Nanobody design against a RelE/StbE family toxin

The target was an addiction module toxin of the RelE/StbE family, from Hyphomicrobiales.

Target sequence: MWTIRVEKRALKDISRLQRSDQRRILDFLENRLAQRDNPRELGEALTGPLAGLWKYRVGSFRILTRIDDSAIAIWVVQVGDRREVYR

Starting nanobody, numbered sequentially along the chain: EVQLVESGGGLVQPGRSLTLSCAASGFTVSSSIMGWYRQAPGKQRELVAAISRSITVYADSVKGRFTISRDNAKNSIYLQMNSLRPEDTALYYCARSDGFFGEENFPYWGQGTQVTVSS

Predicted starting complex, target first:
């Protein structure tokens, strides 16, 4: 089971959302992503300047992560609407 | 009905460690989002760390030094504080949340335990 760690930017991103959207994102992280043997299967590897990050889609939102296999940890680095992620 | 009792605070020298404990009653810690907040004199209360079943959050100022953990059998959470600095001096509160983020999502608070880091 993976540990999900939320960085300061992502915490701020999530806290600004409506409560129902917060629950959708947290539900995905807790019940889908953390429970997966290989969390990369649920997402897409990013390239270019964002190489090394993984993106996940929850409705209109995108979740950017960094995966640390040695610590069995997934760092959530950014969350936002698809138009706002990467800014 | 809901009670949160912090313990483990004290006076310690810089560079030392402390472990804070929070015993909960009236609800189950394992099914809750729990957190540690702190308030230094003259400053606003700030999040230190929070934990759910699979998610942990840390303030940047404590990352790498503090670890939040949970013991479901004892219905308790802990904050392991290593490499303590004078700026960690504050009243530390245990809190229970109905959401993961922001003080407005933590309606239940303990009385706090004082941590003073001074030589």
């Amino acid at each position: 089971m993976w540990t999900i760690r939320v960085e300061k930017r992502a915490l701020k991103d999530i806290s600004r959302l409506q409560r129902s959207d917060q629950r959708r994102i947290l539900d995905f992280l807790e019940n889908r992503l953390a429970q997966r043997d290989n969390p990369r299967e649920l997402g897409e590897a990013l390239t270019g300047p964002l190489a090394g990050l993984w993106k996940y889609r929850v409705g209109s939102f995108r979740i950017l992560t960094r995966i640390d296999d040695s610590a069995i940890a997934i760092w959530v680095v950014q969350v936002g609407d698809r138009r706002e992620v990467y800014r | 009905e809901v009670q949160l009792v912090e313990s483990g605070g004290g006076l310690v020298q810089p560079g030392r460690s402390l472990t804070l404990s929070c015993a909960a009653s009236g609800f189950t810690v394992s099914s809750s989002i729990m957190g540690w907040y702190r308030q230094a004199p003259g400053k606003q209360r700030e999040l230190v760390a929070a934990i759910s079943r699979s998610i942990t959050v840390y303030a940047d100022s404590v990352k790498g030094r503090f670890t939040i953990s949970r013991d479901n059998a004892k219905n308790s959470i802990y904050l392991q504080m290593n490499s303590l600095r004078p700026e960690d001096t504050a009243l530390y509160y245990c809190a229970r949340s109905d959401g993961f983020f922001g003080e407005e999502n933590f309606p239940y608070w303990g009385q706090g335990t004082q941590v003073t880091v001074s030589s």

All structures and binding effects described here were computed, and none was measured.

The first candidate swapped the nanobody's isoleucine 55 to methionine, in CDR2, and predicted binding was reduced. Ile55 had rested against target Ile4, Leu29 and Glu30, whereas the methionine variant could not be placed reliably. A longer, more flexible chain may have fitted this largely nonpolar patch less well. The starting design remained the template, the best design so far and the basis for further swaps.

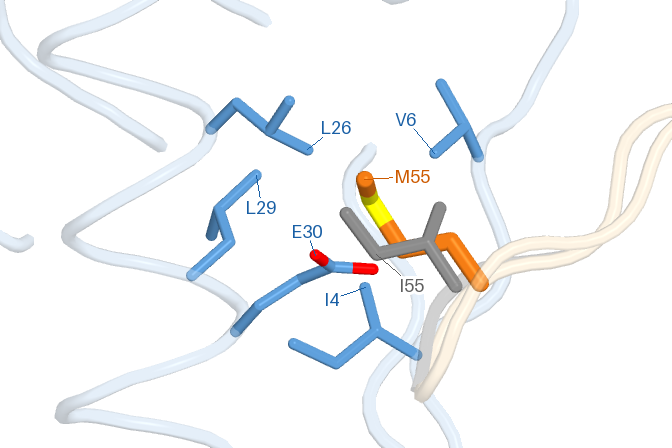
Isoleucine 55 (gray) to methionine (orange), with target Ile4, Val6, Leu26, Leu29 and Glu30 in blue. These views use one predicted model apiece and draw its polar contacts as dashes; only those that persist from model to model count as bonds in the text.

Swapping threonine 56 to isoleucine, also in CDR2, was computed to be favorable. Thr56 had made backbone hydrogen bonds with target Ile4 and Val6. Ile56 kept the Ile4 pairing and lay against target Thr3 and Arg5, suggesting that a larger branched side chain covered this strand better. This candidate became the template.

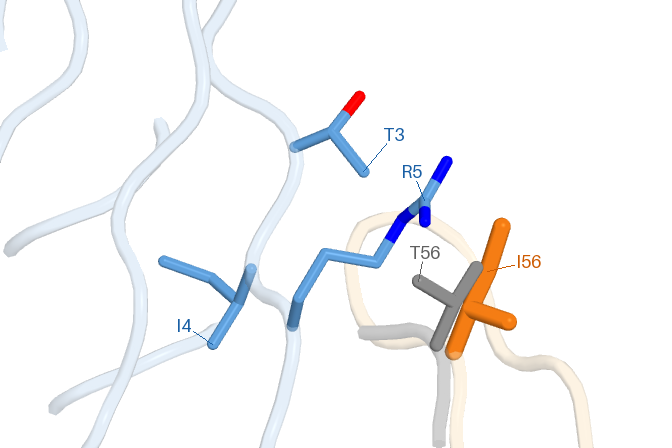
Threonine 56 to isoleucine, with target Thr3, Ile4 and Arg5.

With serine 52 changed to asparagine in CDR2, the modelled interaction got weaker. Ser52 had hydrogen-bonded to target Glu30, and the variant had no dependable binding position. The short hydroxyl side chain probably suited the spacing to that carboxylate.

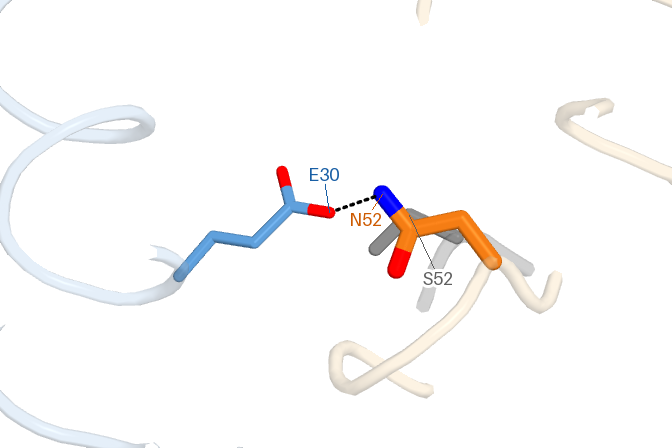
Serine 52 to asparagine, with target Glu30.

Changing proline 107 to lysine in CDR3 improved predicted binding. Neither residue touched the target consistently, but the nanobody's Phe100 gained contact with target Leu11, Ile14 and Ser15. Removing proline may have let the loop settle against that helix. The swap was carried forward despite losses elsewhere, including a salt bridge from framework Asp60 to target Lys8.

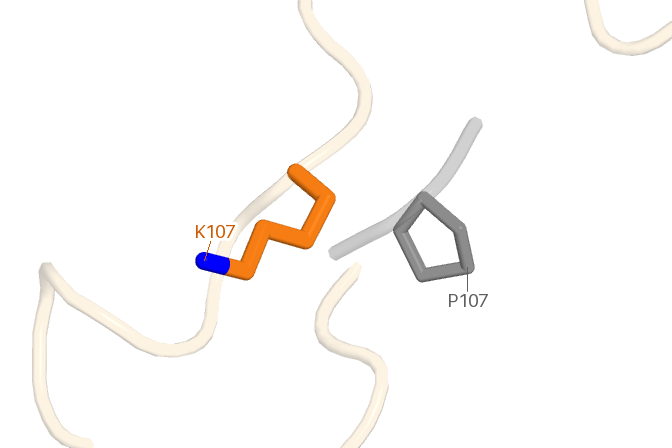
Proline 107 to lysine, with no target residue near enough to draw.

The swap of isoleucine 55 to tryptophan was computed to be strongly unfavorable. No trustworthy arrangement replaced the packing against target Ile4, Leu29 and Glu30, plausibly because the indole ring was too bulky.

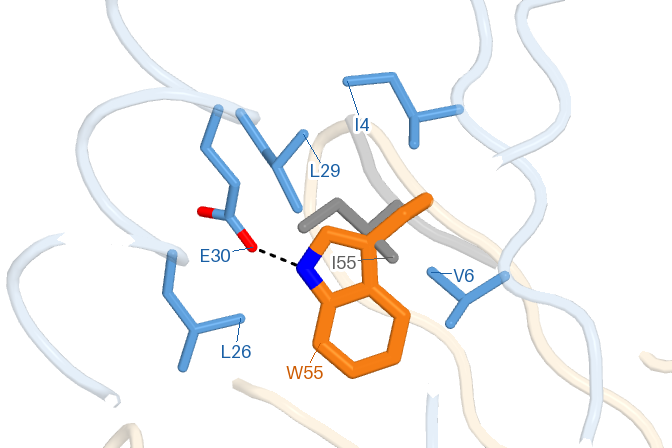
Isoleucine 55 to tryptophan, with target Ile4, Leu29 and Glu30.

Taking isoleucine 55 to asparagine greatly reduced predicted binding and left the binding position uncertain. Asparagine is not much smaller than isoleucine, but its polar amide was probably a poor partner for target Ile4 and Leu29.

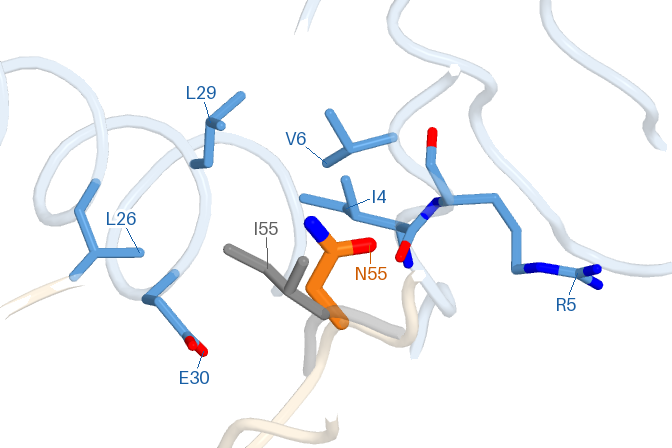
Isoleucine 55 to asparagine, overlaid on the template's pose, with target Ile4, Leu29 and Glu30.

When the swap was isoleucine 55 to lysine, the modelled interaction got much weaker. This variant could not be positioned with confidence either. Although target Glu30 offered an opposite charge, burying an amine beside Ile4 and Leu29 would likely be costly.

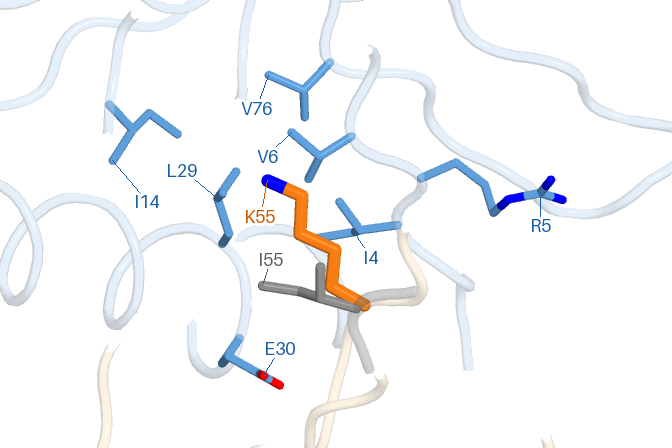
Isoleucine 55 to lysine, overlaid on the template's pose, with target Ile4, Leu29 and Glu30.

Changing arginine 53 to histidine in CDR2 reduced predicted binding. Arg53 had hydrogen-bonded to target Asn31, while His53 only grazed target Met1, Glu30 and Gln35. The nanobody's Ser54 also lost its backbone hydrogen bond to Glu30. Histidine may have lacked the reach to stand in for arginine.

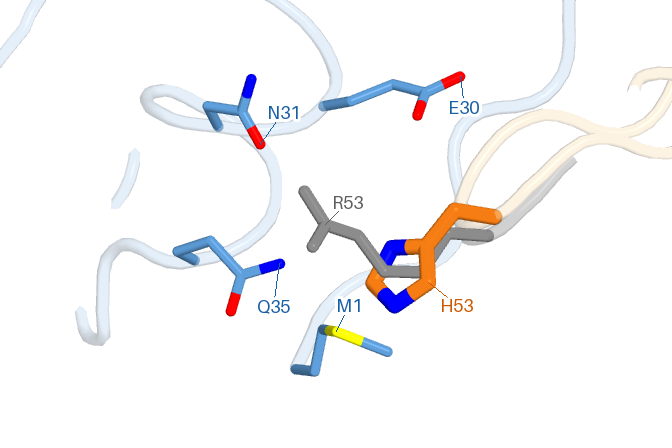
Arginine 53 to histidine, with target Met1, Glu30, Asn31 and Gln35.

The next candidate, isoleucine 55 to leucine, was computed to be very unfavorable. Leu55 still met target Ile4, Leu29 and Glu30 and added Val6, so its own contacts did not explain the drop. Elsewhere, the nanobody's Tyr58 left target Arg5 and its Phe100 left target Ser15, hinting that different branching shifted the wider fit.

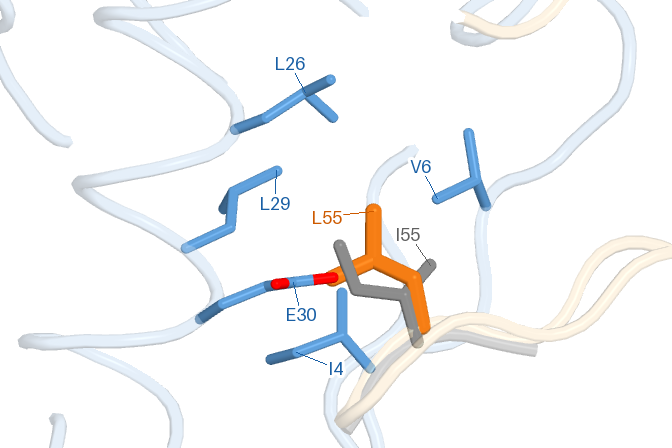
Isoleucine 55 to leucine, with target Ile4, Val6, Leu29 and Glu30.

Swapping serine 52 to arginine weakened the modelled interaction. Arg52 replaced the hydrogen bond to target Glu30 with packing and a salt bridge, but nearby nanobody Ser54 lost its backbone bond to that glutamate. As with asparagine, a larger side chain may have disturbed a closely spaced polar network.

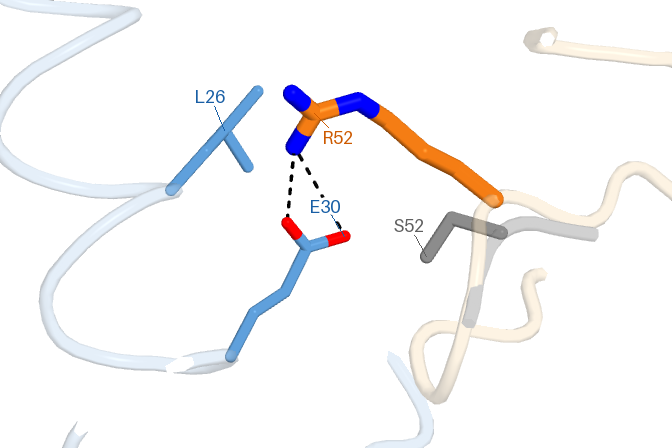
Serine 52 to arginine, with target Leu26 and Glu30.

With asparagine 105 swapped to leucine in CDR3, predicted binding was reduced. Asn105 had hydrogen-bonded to target Arg19, which leucine merely brushed, and the nanobody's Phe100 lost contact with target Leu11 and Ser15. This spot appeared to need a polar partner for the arginine.

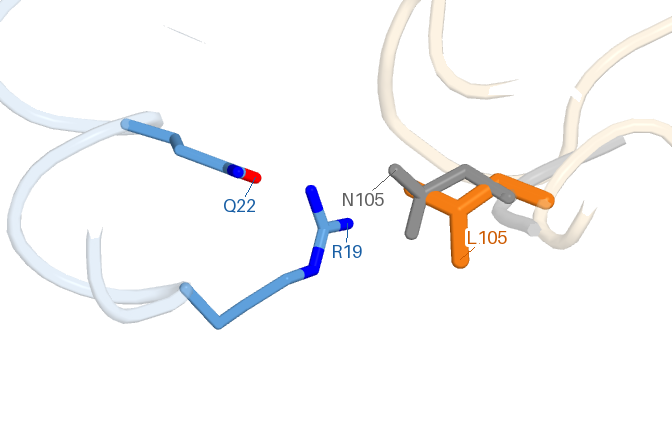
Asparagine 105 to leucine, with target Arg19 and Gln22.

Changing arginine 53 to proline was computed to be unfavorable. Pro53 leaned on target Glu30 but offered no hydrogen bond to Asn31. Histidine had given up the same bond, which suggested that it was worth keeping.

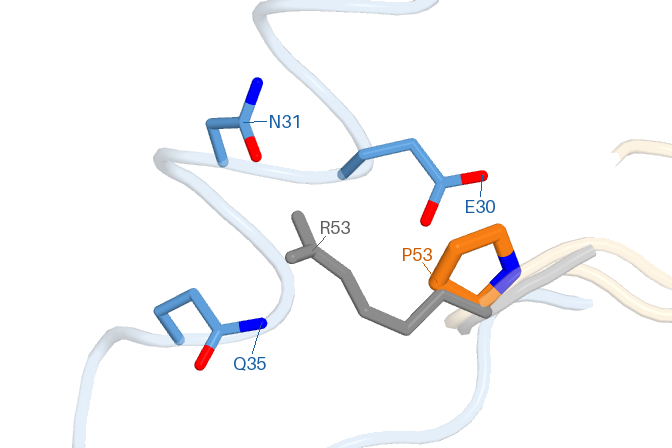
Arginine 53 to proline, with target Glu30, Asn31 and Gln35.

Swapping isoleucine 55 to threonine made the modelled interaction far weaker. Thr55 stayed against target Ile4 and hydrogen-bonded to Glu30, but no longer reached Leu29. Threonine branches as isoleucine does, so branching alone seemed insufficient without the full nonpolar side chain.

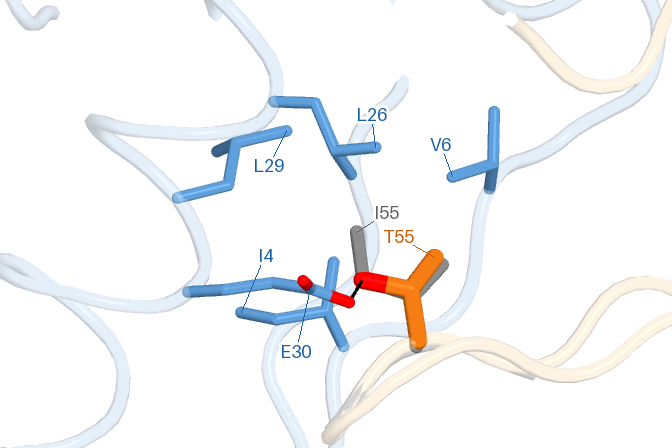
Isoleucine 55 to threonine, with target Ile4, Leu29 and Glu30.

After a swap of glycine 102 to valine in CDR3, the modelled interaction got stronger. Glycine had hardly reached target Ser15, whereas valine sat against it, probably filling space beside the helix. The template now carried Ile56, Val102 and Lys107.

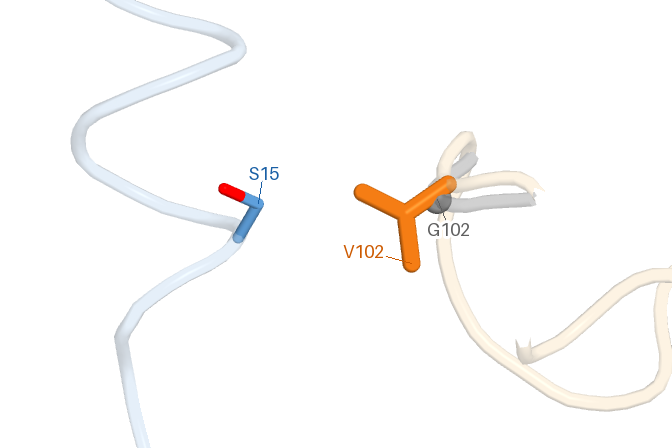
Glycine 102 to valine, with target Ser15.

Changing serine 54 to alanine in CDR2 left predicted binding essentially unchanged. The side-chain hydrogen bond to target Glu30 gave way to packing, while the backbone bonds to target Ile4 and Glu30 survived. This position seemed to work mainly through its backbone, and the template kept serine.

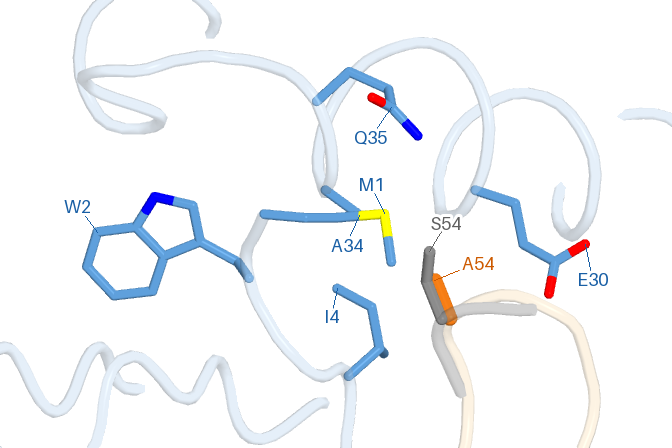
Serine 54 to alanine, with target Trp2, Ile4, Glu30 and Ala34.

Swapping phenylalanine 101 to proline in CDR3 greatly improved predicted binding. In the template, Phe101 had only skimmed target Leu11 and Leu26, and Pro101 just brushed Leu11. Among other shifts, Ile33 in CDR1 gained contact with target Leu26, and nanobody Arg53 gained a backbone hydrogen bond to target Glu30. Proline's own contacts did not explain so large a gain, though it may have steadied a useful loop shape. This candidate became the template.

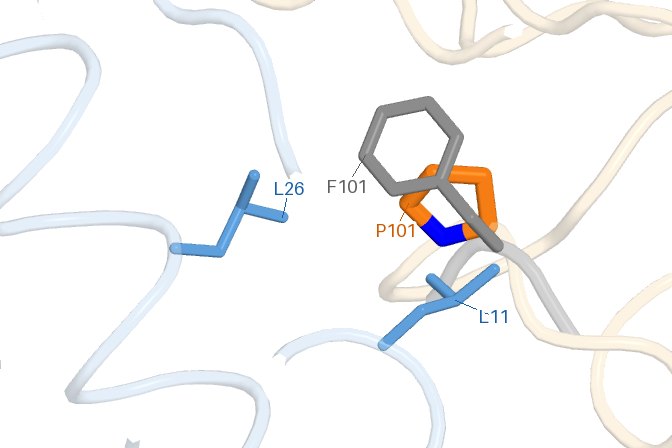
Phenylalanine 101 to proline, with target Leu11 and Leu26.

Isoleucine 55 to tryptophan, tried on this new template, sharply reduced predicted binding. The fit against target Ile4, Leu29 and Glu30 again gave way to an uncertain placement, so the CDR3 swaps had apparently made no room for the ring.

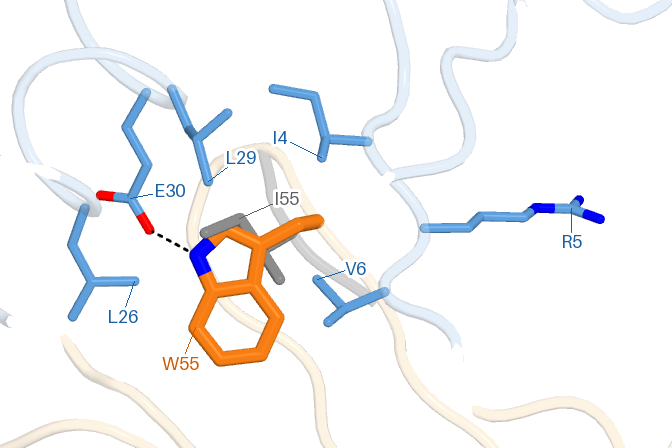
Isoleucine 55 to tryptophan, with target Ile4, Arg5, Val6, Leu29 and Glu30.

The swap of isoleucine 55 to phenylalanine was computed to be highly unfavorable. Phe55 kept target Ile4 and Glu30 but met Leu26 in place of Leu29. The nanobody's Ile56 and Tyr58 came off target Arg5, and its Phe100 came off Leu29, as though the ring had displaced its neighbors.

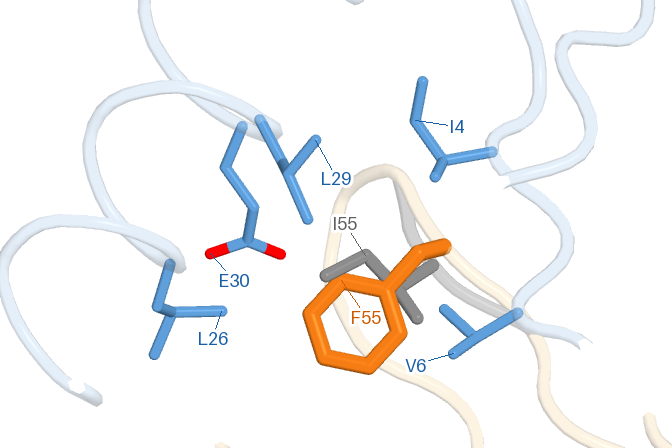
Isoleucine 55 to phenylalanine, with target Ile4, Leu26, Leu29 and Glu30.

With tyrosine 58 changed to tryptophan in CDR2, the modelled interaction got weaker. Both rings lay against target Arg5, but nanobody Ile56 lost its contact there, and nanobody Arg53 lost its packing with target Glu30. The larger ring may have nudged CDR2 out of position.

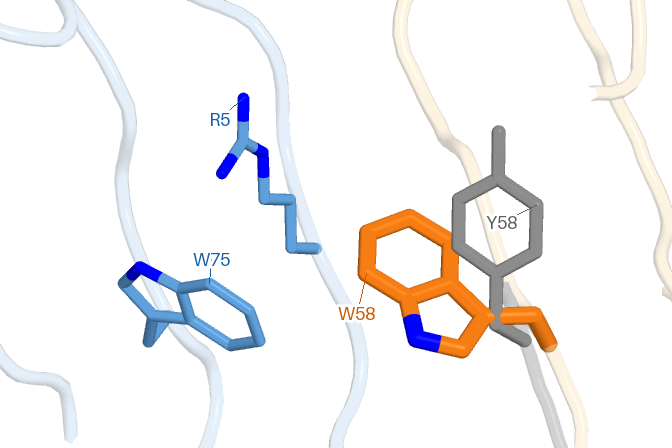
Tyrosine 58 to tryptophan, with target Arg5 and Trp75.

The best design overall combined threonine 56 to isoleucine, phenylalanine 101 to proline, glycine 102 to valine and proline 107 to lysine. Its predicted binding was greatly improved over the start, and its interface was modelled with confidence.

Final nanobody sequence: EVQLVESGGGLVQPGRSLTLSCAASGFTVSSSIMGWYRQAPGKQRELVAAISRSIIVYADSVKGRFTISRDNAKNSIYLQMNSLRPEDTALYYCARSDGFPVEENFKYWGQGTQVTVSS

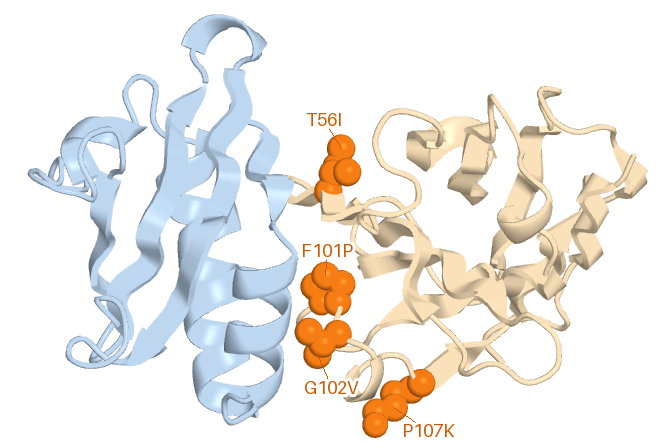
The final complex, with the target in pale blue, the nanobody in pale orange and the swapped side chains as orange spheres.

The predictions favored a binder whose CDR2 paired with the target strand at Ile4, through the backbones of positions 54 and 56, and set Ile55 against target Ile4, Leu29 and Glu30. Every replacement tried at 55 was computed to be unfavorable, even leucine. Around it, the models preferred a small Ser52 for target Glu30, a long polar Arg53 for target Asn31, and Ile56 and Tyr58 over target Arg5. Position 54 accepted serine or alanine.

In CDR3, the favored design laid Phe100 across target Leu11, Ile14, Leu26 and Leu29, with Val102 against Leu11 and Ser15. Its Asp98 and Asn105 gave target Arg19 acidic and polar partners, although Asp98 and Phe100 were never varied. Pro101 and Lys107 probably helped through loop shape, and since Lys107 ended up near the like-charged Arg19, its gain was no evidence that positive charge was wanted there. The predictions argued against larger side chains at 52 or 58, shorter ones at 53 and a nonpolar one at 105, and above all against altering the size, shape or polarity of Ile55.